Tuning a minibinder against a bacterial peptidyl-prolyl cis-trans isomerase

The target was a bacterial peptidyl-prolyl cis-trans isomerase, an enzyme that speeds rotation about the peptide bond preceding proline.

Target sequence: MKRLSLLMCASSLALASVAAQAAAPASSETLPSGVVVQTLTKGTGPSPKASDTVKVHYRGTLTDGKEFDSSYKRGQPISFPLNRVIPCWTEGVQKMQVGGKAKLTCPAATAYGERGVPGTIPPNATLNFEVELLGIGG

Starting binder, a helical protein of 93 residues: MSFEEFLEKVEEYVKNKDVEKLKEIFIEEIKDAMGFSVLMKDFDEDLINLANEYLKLIENSNSIDELLEYHEEIMEKFYEWEKKLFESMKKQQ

Co-folded model of the target and the binder:
Amino acid sequence: MKRLSLLMCASSLALASVAAQAAAPASSETLPSGVVVQTLTKGTGPSPKASDTVKVHYRGTLTDGKEFDSSYKRGQPISFPLNRVIPCWTEGVQKMQVGGKAKLTCPAATAYGERGVPGTIPPNATLNFEVELLGIGG
Amino acid sequence: MSFEEFLEKVEEYVKNKDVEKLKEIFIEEIKDAMGFSVLMKDFDEDLINLANEYLKLIENSNSIDELLEYHEEIMEKFYEWEKKLFESMKKQQ
Repeated sequence: MKRLSLLMCASSLALASVAAQAAAPASSETLPSGVVVQTLTKGTGPSPKASDTVKVHYRGTLTDGKEFDSSYKRGQPISFPLNRVIPCWTEGVQKMQVGGKAKLTCPAATAYGERGVPGTIPPNATLNFEVELLGIGG
Repeated sequence: MSFEEFLEKVEEYVKNKDVEKLKEIFIEEIKDAMGFSVLMKDFDEDLINLANEYLKLIENSNSIDELLEYHEEIMEKFYEWEKKLFESMKKQQ
């Protein structure tokens, strides 16, 4: 019990934050790779570059709506460098502004391709991500 | 859920000997860790395969002590992977 508690505490520390913006009308952009970026809430801050680290909340679903991942379940946003994530995110999150929310539709070629991820993502899966961009840097 | 909420639920399920709820919360956390790790384009396939093995062990166990041990072992691997990822991000600056 105490060891489990200590390990979880040490590995799970992230700042919890909740940010919400009034929804703007949806708009959509299809990138050359086939990634679709649907802006749900237009942010008021800057857009990140591929070299930036971004702080987000996100929810990932398969095309049938089945959720395979969510930072919201953990109650903690997460930070990562845009140039180290799957191509769908590298391309799509750069189209967002801080304070915004978007839906990314990721063709398999921009995500996990024919192999998928055993036990998690089936082969040739198109993925949907709802991404809330909380900040740049971190 | 927060780490503190997770810990409170684990303590409750252990106290009540609720094997099935303990399995459920551990499986969910492991799958969440797997989901996050694969967002990185250089994700660790061996870690994912190991996590899948631990999910099978957890699903087939009826022992609180085994569930606690299996969960600790695999989450420690995810913690170490996250630590290495964070350290590599510092070097890219």

The target's site combined nonpolar and aromatic residues, including Y58, F80, V85, W89 and Y112, with charged ones such as D69 and R84, and a loop spanning V117 to I121. Nothing here was measured; every structure and outcome is a computed prediction.

The first mutant, M40F, replaced a binder loop methionine that lay against target F80 and V85. Given this mutation, the binder was predicted to bind far better, and it became the best design so far. The phenylalanine touched the same two residues, but the binder shifted, bringing its F36 against target R74 and taking its F43 off target Y112. A broad, rigid ring probably suited this nonpolar patch better than a flexible chain.

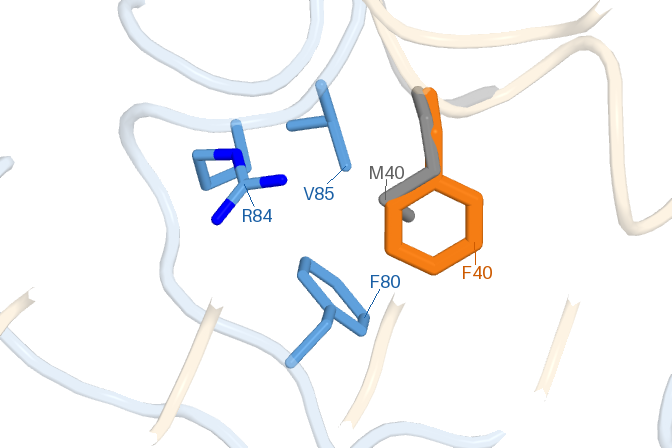
M40F beside target F80, R84 and V85, with the old side chain gray, the new one orange and target residues blue. Each close-up shows one of several predicted models, with close polar atoms joined by dashes; only those that persist from model to model count as bonds in the text.

F40I exchanged that ring on target F80 and V85 for a branched side chain. The modelled grip loosened, so F40 stayed. Isoleucine only grazed target R84 and V85, and binder D42 lost its salt bridge to R84. Being nonpolar was apparently insufficient without the reach to meet target F80.

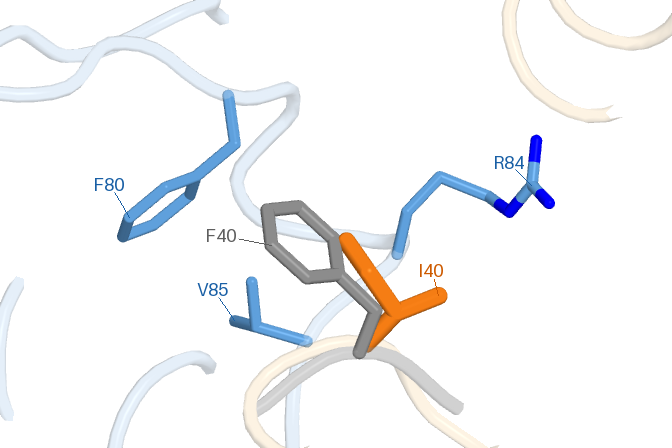
F40I beside target F80, R84 and V85.

M34Y changed a methionine in the binder's second helix that brushed target P118 and T120. The computed verdict was strongly destabilizing for binding, and the mutant was dropped. Tyrosine pressed against target V117 and T120 and hydrogen-bonded to the P118 backbone. However, the binder moved, its F36 losing a backbone hydrogen bond to target D69 and its M89 leaving target F80. The local gains may have come at the expense of the overall fit.

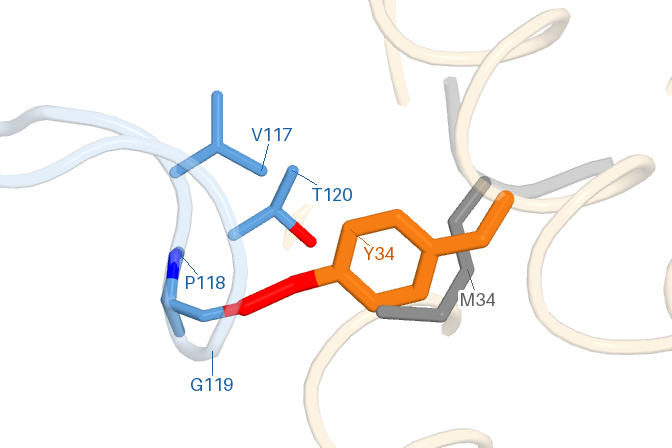
M34Y beside target V117, P118, G119 and T120.

V38A trimmed a second-helix valine that touched target Y112 and V117 and hydrogen-bonded to Y112 through its backbone. Scoring suggested essentially unchanged binding, and valine was retained. Alanine preserved all these interactions, so the extra methyl groups seemed to contribute little.

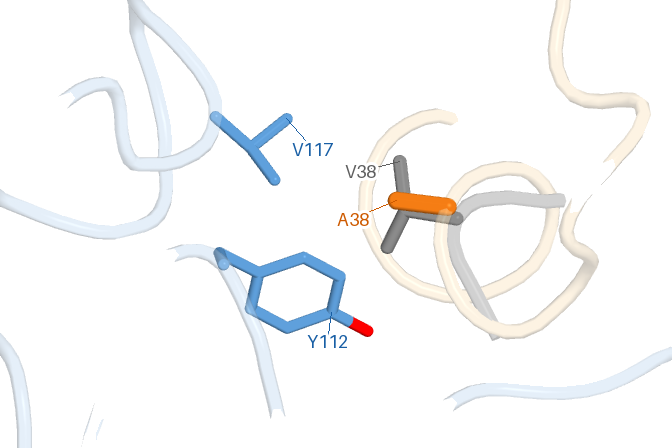
V38A beside target Y112 and V117.

V38K put a long, charged side chain in place of the same valine against target Y112 and V117. With lysine there, the binder was expected to bind far worse, and the mutation was discarded. The complex could not be modelled reliably, leaving no contacts to interpret. One possibility is that this spot could not accommodate the length or the charge.

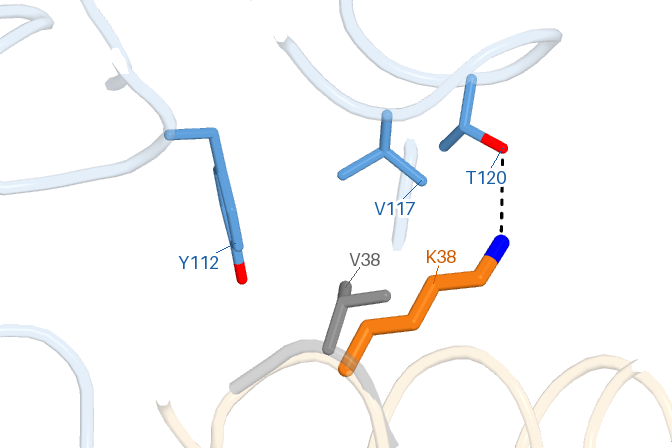
V38K beside target Y112, V117 and T120.

L39T altered the next binder residue, a leucine nestled against target Y58, W89 and F129, with a hydrogen bond between its backbone and that of target I86. The predicted hold weakened greatly, so leucine stayed. Threonine kept the backbone bond and added hydrogen bonds to target D69 and Y112, but gave up the aromatic contacts, while binder F36 lost its bond to D69. The new polar interactions probably could not repay the lost nonpolar packing.

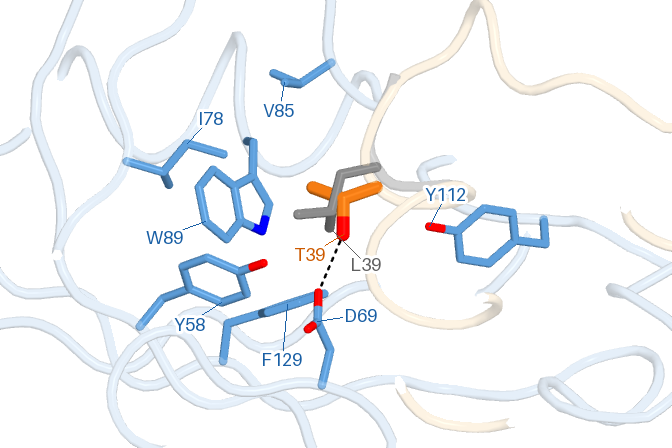
L39T among target Y58, D69, W89, Y112 and F129.

D42T replaced a binder loop aspartate that formed a salt bridge with target R84. The mutation was computed to destabilize binding and was not kept. Threonine made only glancing contact with the arginine, suggesting that the charge pairing mattered.

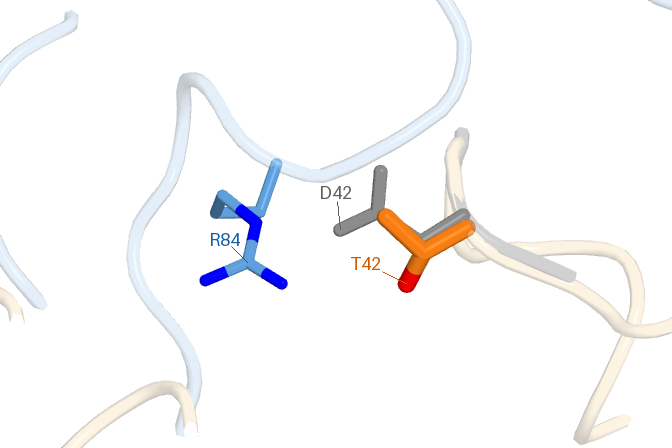
D42T beside target R84.

M89F changed a methionine in the binder's fourth helix that rested on target F80 and P81. The prediction pointed to better binding, and M40F+M89F became the best design so far. Phenylalanine kept both contacts and also reached target R84, while binder Q93 gained a hydrogen bond to target T53. The wider ring plausibly covered this surface more fully.

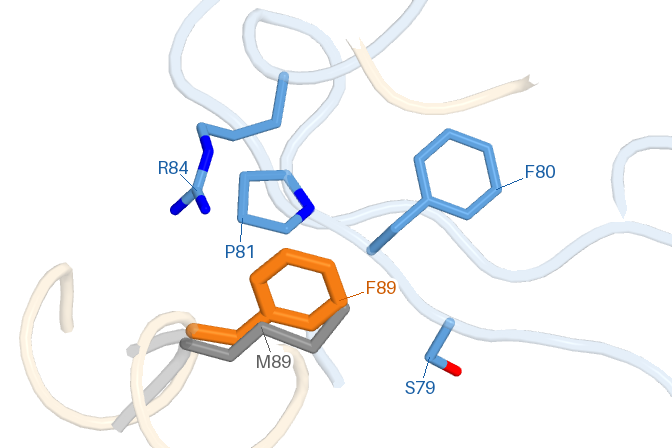
M89F beside target F80, P81 and R84, with the old binder laid onto the new pose.

F3L swapped a first-helix phenylalanine that had no lasting contact with the target. The binder was predicted to bind about as well as before, and F3 remained. Leucine likewise found no steady partner. The bond from binder Q93 to target T53 disappeared, hinting that it was worth little.

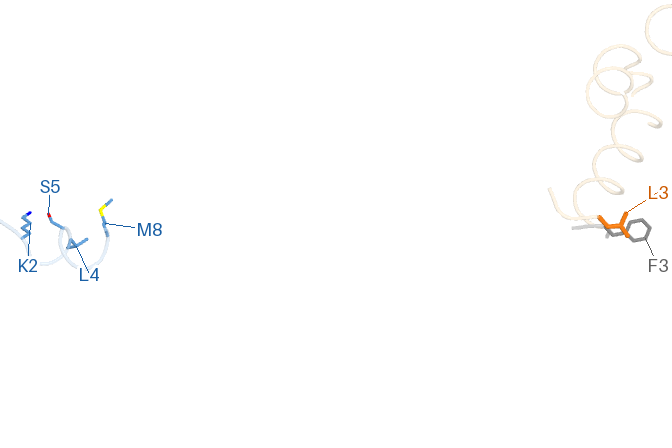
F3L with target K2, L4, S5 and M8.

L39V shortened the binder leucine, which now lay against target Y58 and W89 and still bonded to the I86 backbone. The modelled grip stayed much as it was, and the mutation was not adopted. Valine held the backbone bond and touched target V85 and W89. Valine and threonine have similar shapes, so the earlier setback probably owed more to polarity than to size, although the two were tested in slightly different binders.

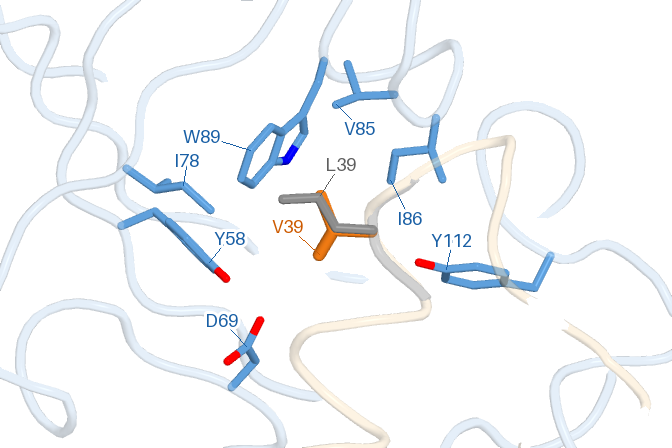
L39V among target Y58, V85, I86 and W89.

L39M placed an unbranched chain where leucine met target Y58 and W89. The computed effect on binding was neutral, and leucine again stayed. Methionine maintained the contact with target W89 and the backbone bond to I86, consistent with a pocket that accepted several nonpolar shapes.

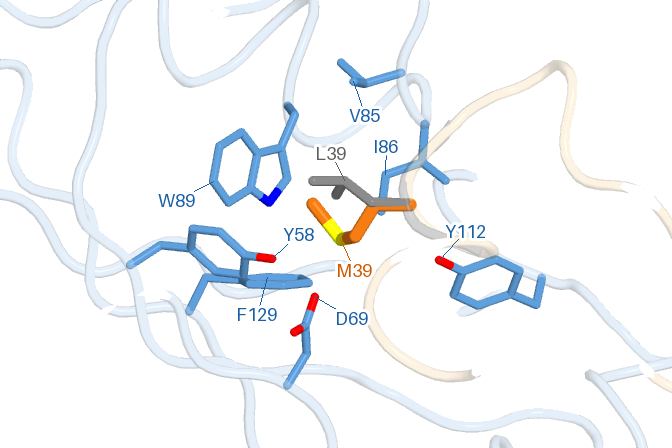
L39M among target Y58, I86, W89 and F129.

L85S replaced a fourth-helix leucine that only skimmed target R84. Scoring suggested poorer binding, so the mutant was set aside. Serine had no persistent target contact, and so small a change hardly explained the result. Leucine may have supported the binder's own helix, a structure that serine favors less.

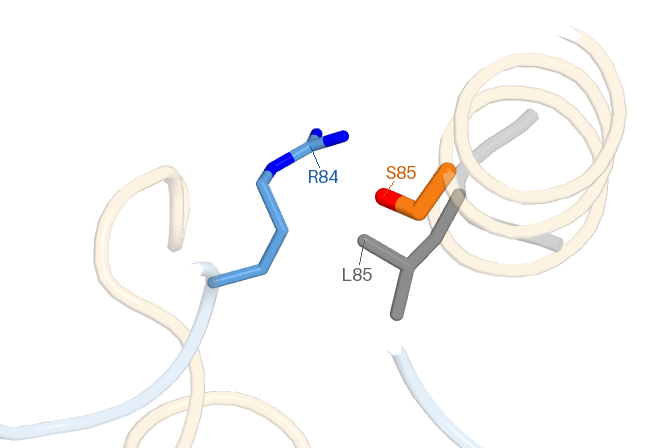
L85S beside target R84.

Q92I changed a glutamine near the end of that helix, which leaned on target P81 and R84 and hydrogen-bonded to N83 and R84. Binding was expected to be little different, and glutamine was kept. Isoleucine retained only the P81 contact. The lost hydrogen bonds may have offered little advantage over bonds to water.

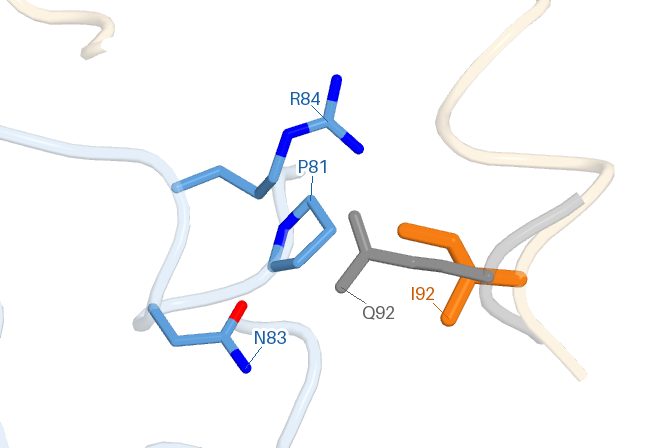
Q92I beside target P81, N83 and R84.

F43Y added a hydroxyl to a binder loop phenylalanine that had no stable target contact in the best design so far. The predicted hold was about the same, and the mutation was left out. Tyrosine did not engage the target either, so its hydroxyl presumably had nothing to add.

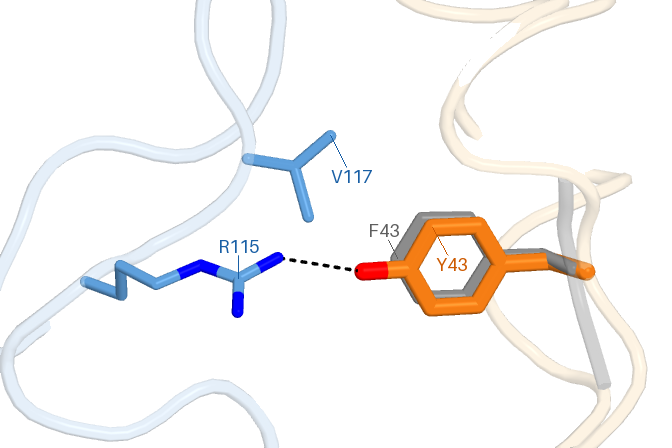
F43Y with target R115 and V117.

V38A was tried again, now in the binder carrying F89, where the valine still touched target Y112 and V117. The computed verdict was again neutral, and valine remained. Alanine kept both packing contacts, though this time without the backbone hydrogen bond to Y112. A small nonpolar side chain appeared sufficient.

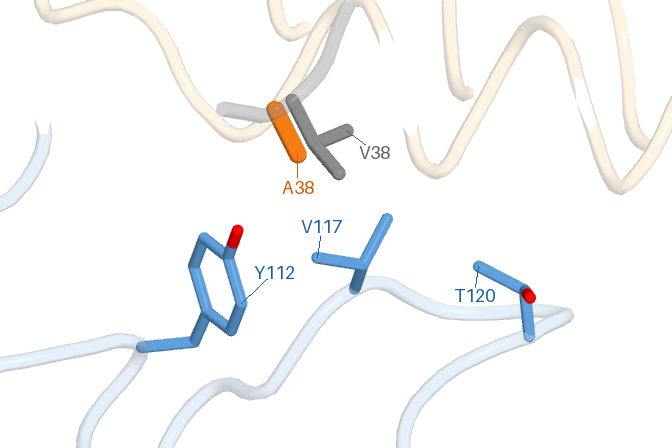
V38A beside target Y112, V117 and T120.

S2T added a methyl group to a serine at the binder's amino-terminal end that made no regular contact with the target. The calculation indicated similar binding, and serine stayed. Threonine was equally unengaged, as might be expected away from the main interface.

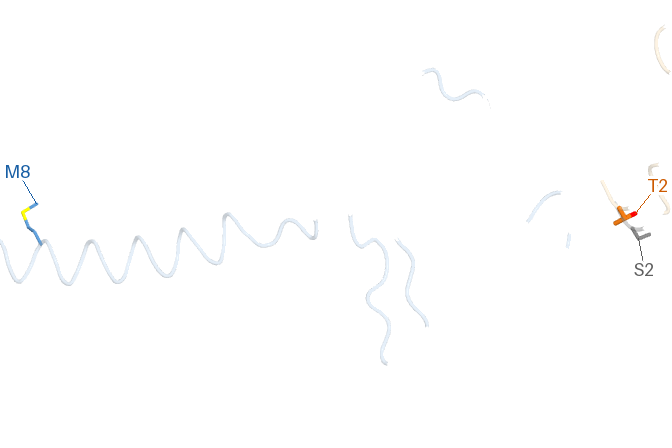
S2T with target M8.

F43L replaced the binder's loop phenylalanine, still without a steady target partner, with a smaller nonpolar residue. Given this mutation, the binder was predicted to bind better, and it was carried forward. Leucine settled against target Y112 and V117. Nearby, binder V38 traded target V117 for F68 and I121, and binder L39 gained target F80. Leucine probably fitted where neither aromatic ring had settled in this pose, letting its neighbors seat more closely.

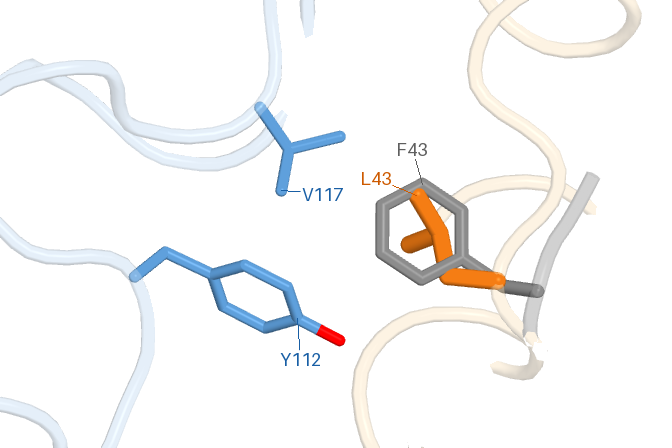
F43L beside target Y112 and V117.

The best design overall was M40F+F43L+M89F. It was predicted to bind far better than the starting binder, with a confidently modelled interface.

Final sequence: MSFEEFLEKVEEYVKNKDVEKLKEIFIEEIKDAMGFSVLFKDLDEDLINLANEYLKLIENSNSIDELLEYHEEIMEKFYEWEKKLFESFKKQQ

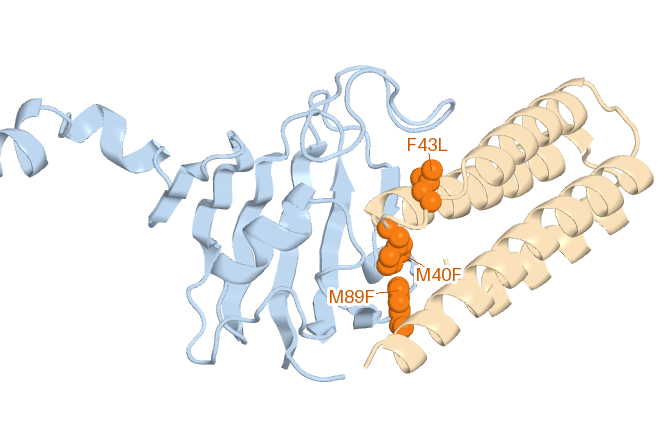
The whole final complex, with the target pale blue, the binder pale orange and the side chains changed by M40F+F43L+M89F as orange spheres.

For this target, the predictions favored a nonpolar core at the end of the binder's second helix and in the following loop. That meant a small residue at 38 against target Y112, leucine, valine or methionine at 39 against W89, phenylalanine at 40 against F80 and V85, and leucine at 43 against Y112 and V117. Phenylalanine at binder position 89 extended the packing over target F80, P81 and R84. Around this core, the favored design kept binder D42 paired with target R84, backbone hydrogen bonds from binder L39 and K41 to target I86 and R84 respectively, and leucine at binder position 85.

The predictions argued against tyrosine at binder position 34, lysine at 38, threonine at 39 or 42, isoleucine at 40 and serine at 85, and were indifferent to the mutations tried at 2, 3 and 92. The predicted gains came from well-fitted nonpolar side chains, whereas new hydrogen bonds did not compensate when existing packing was lost.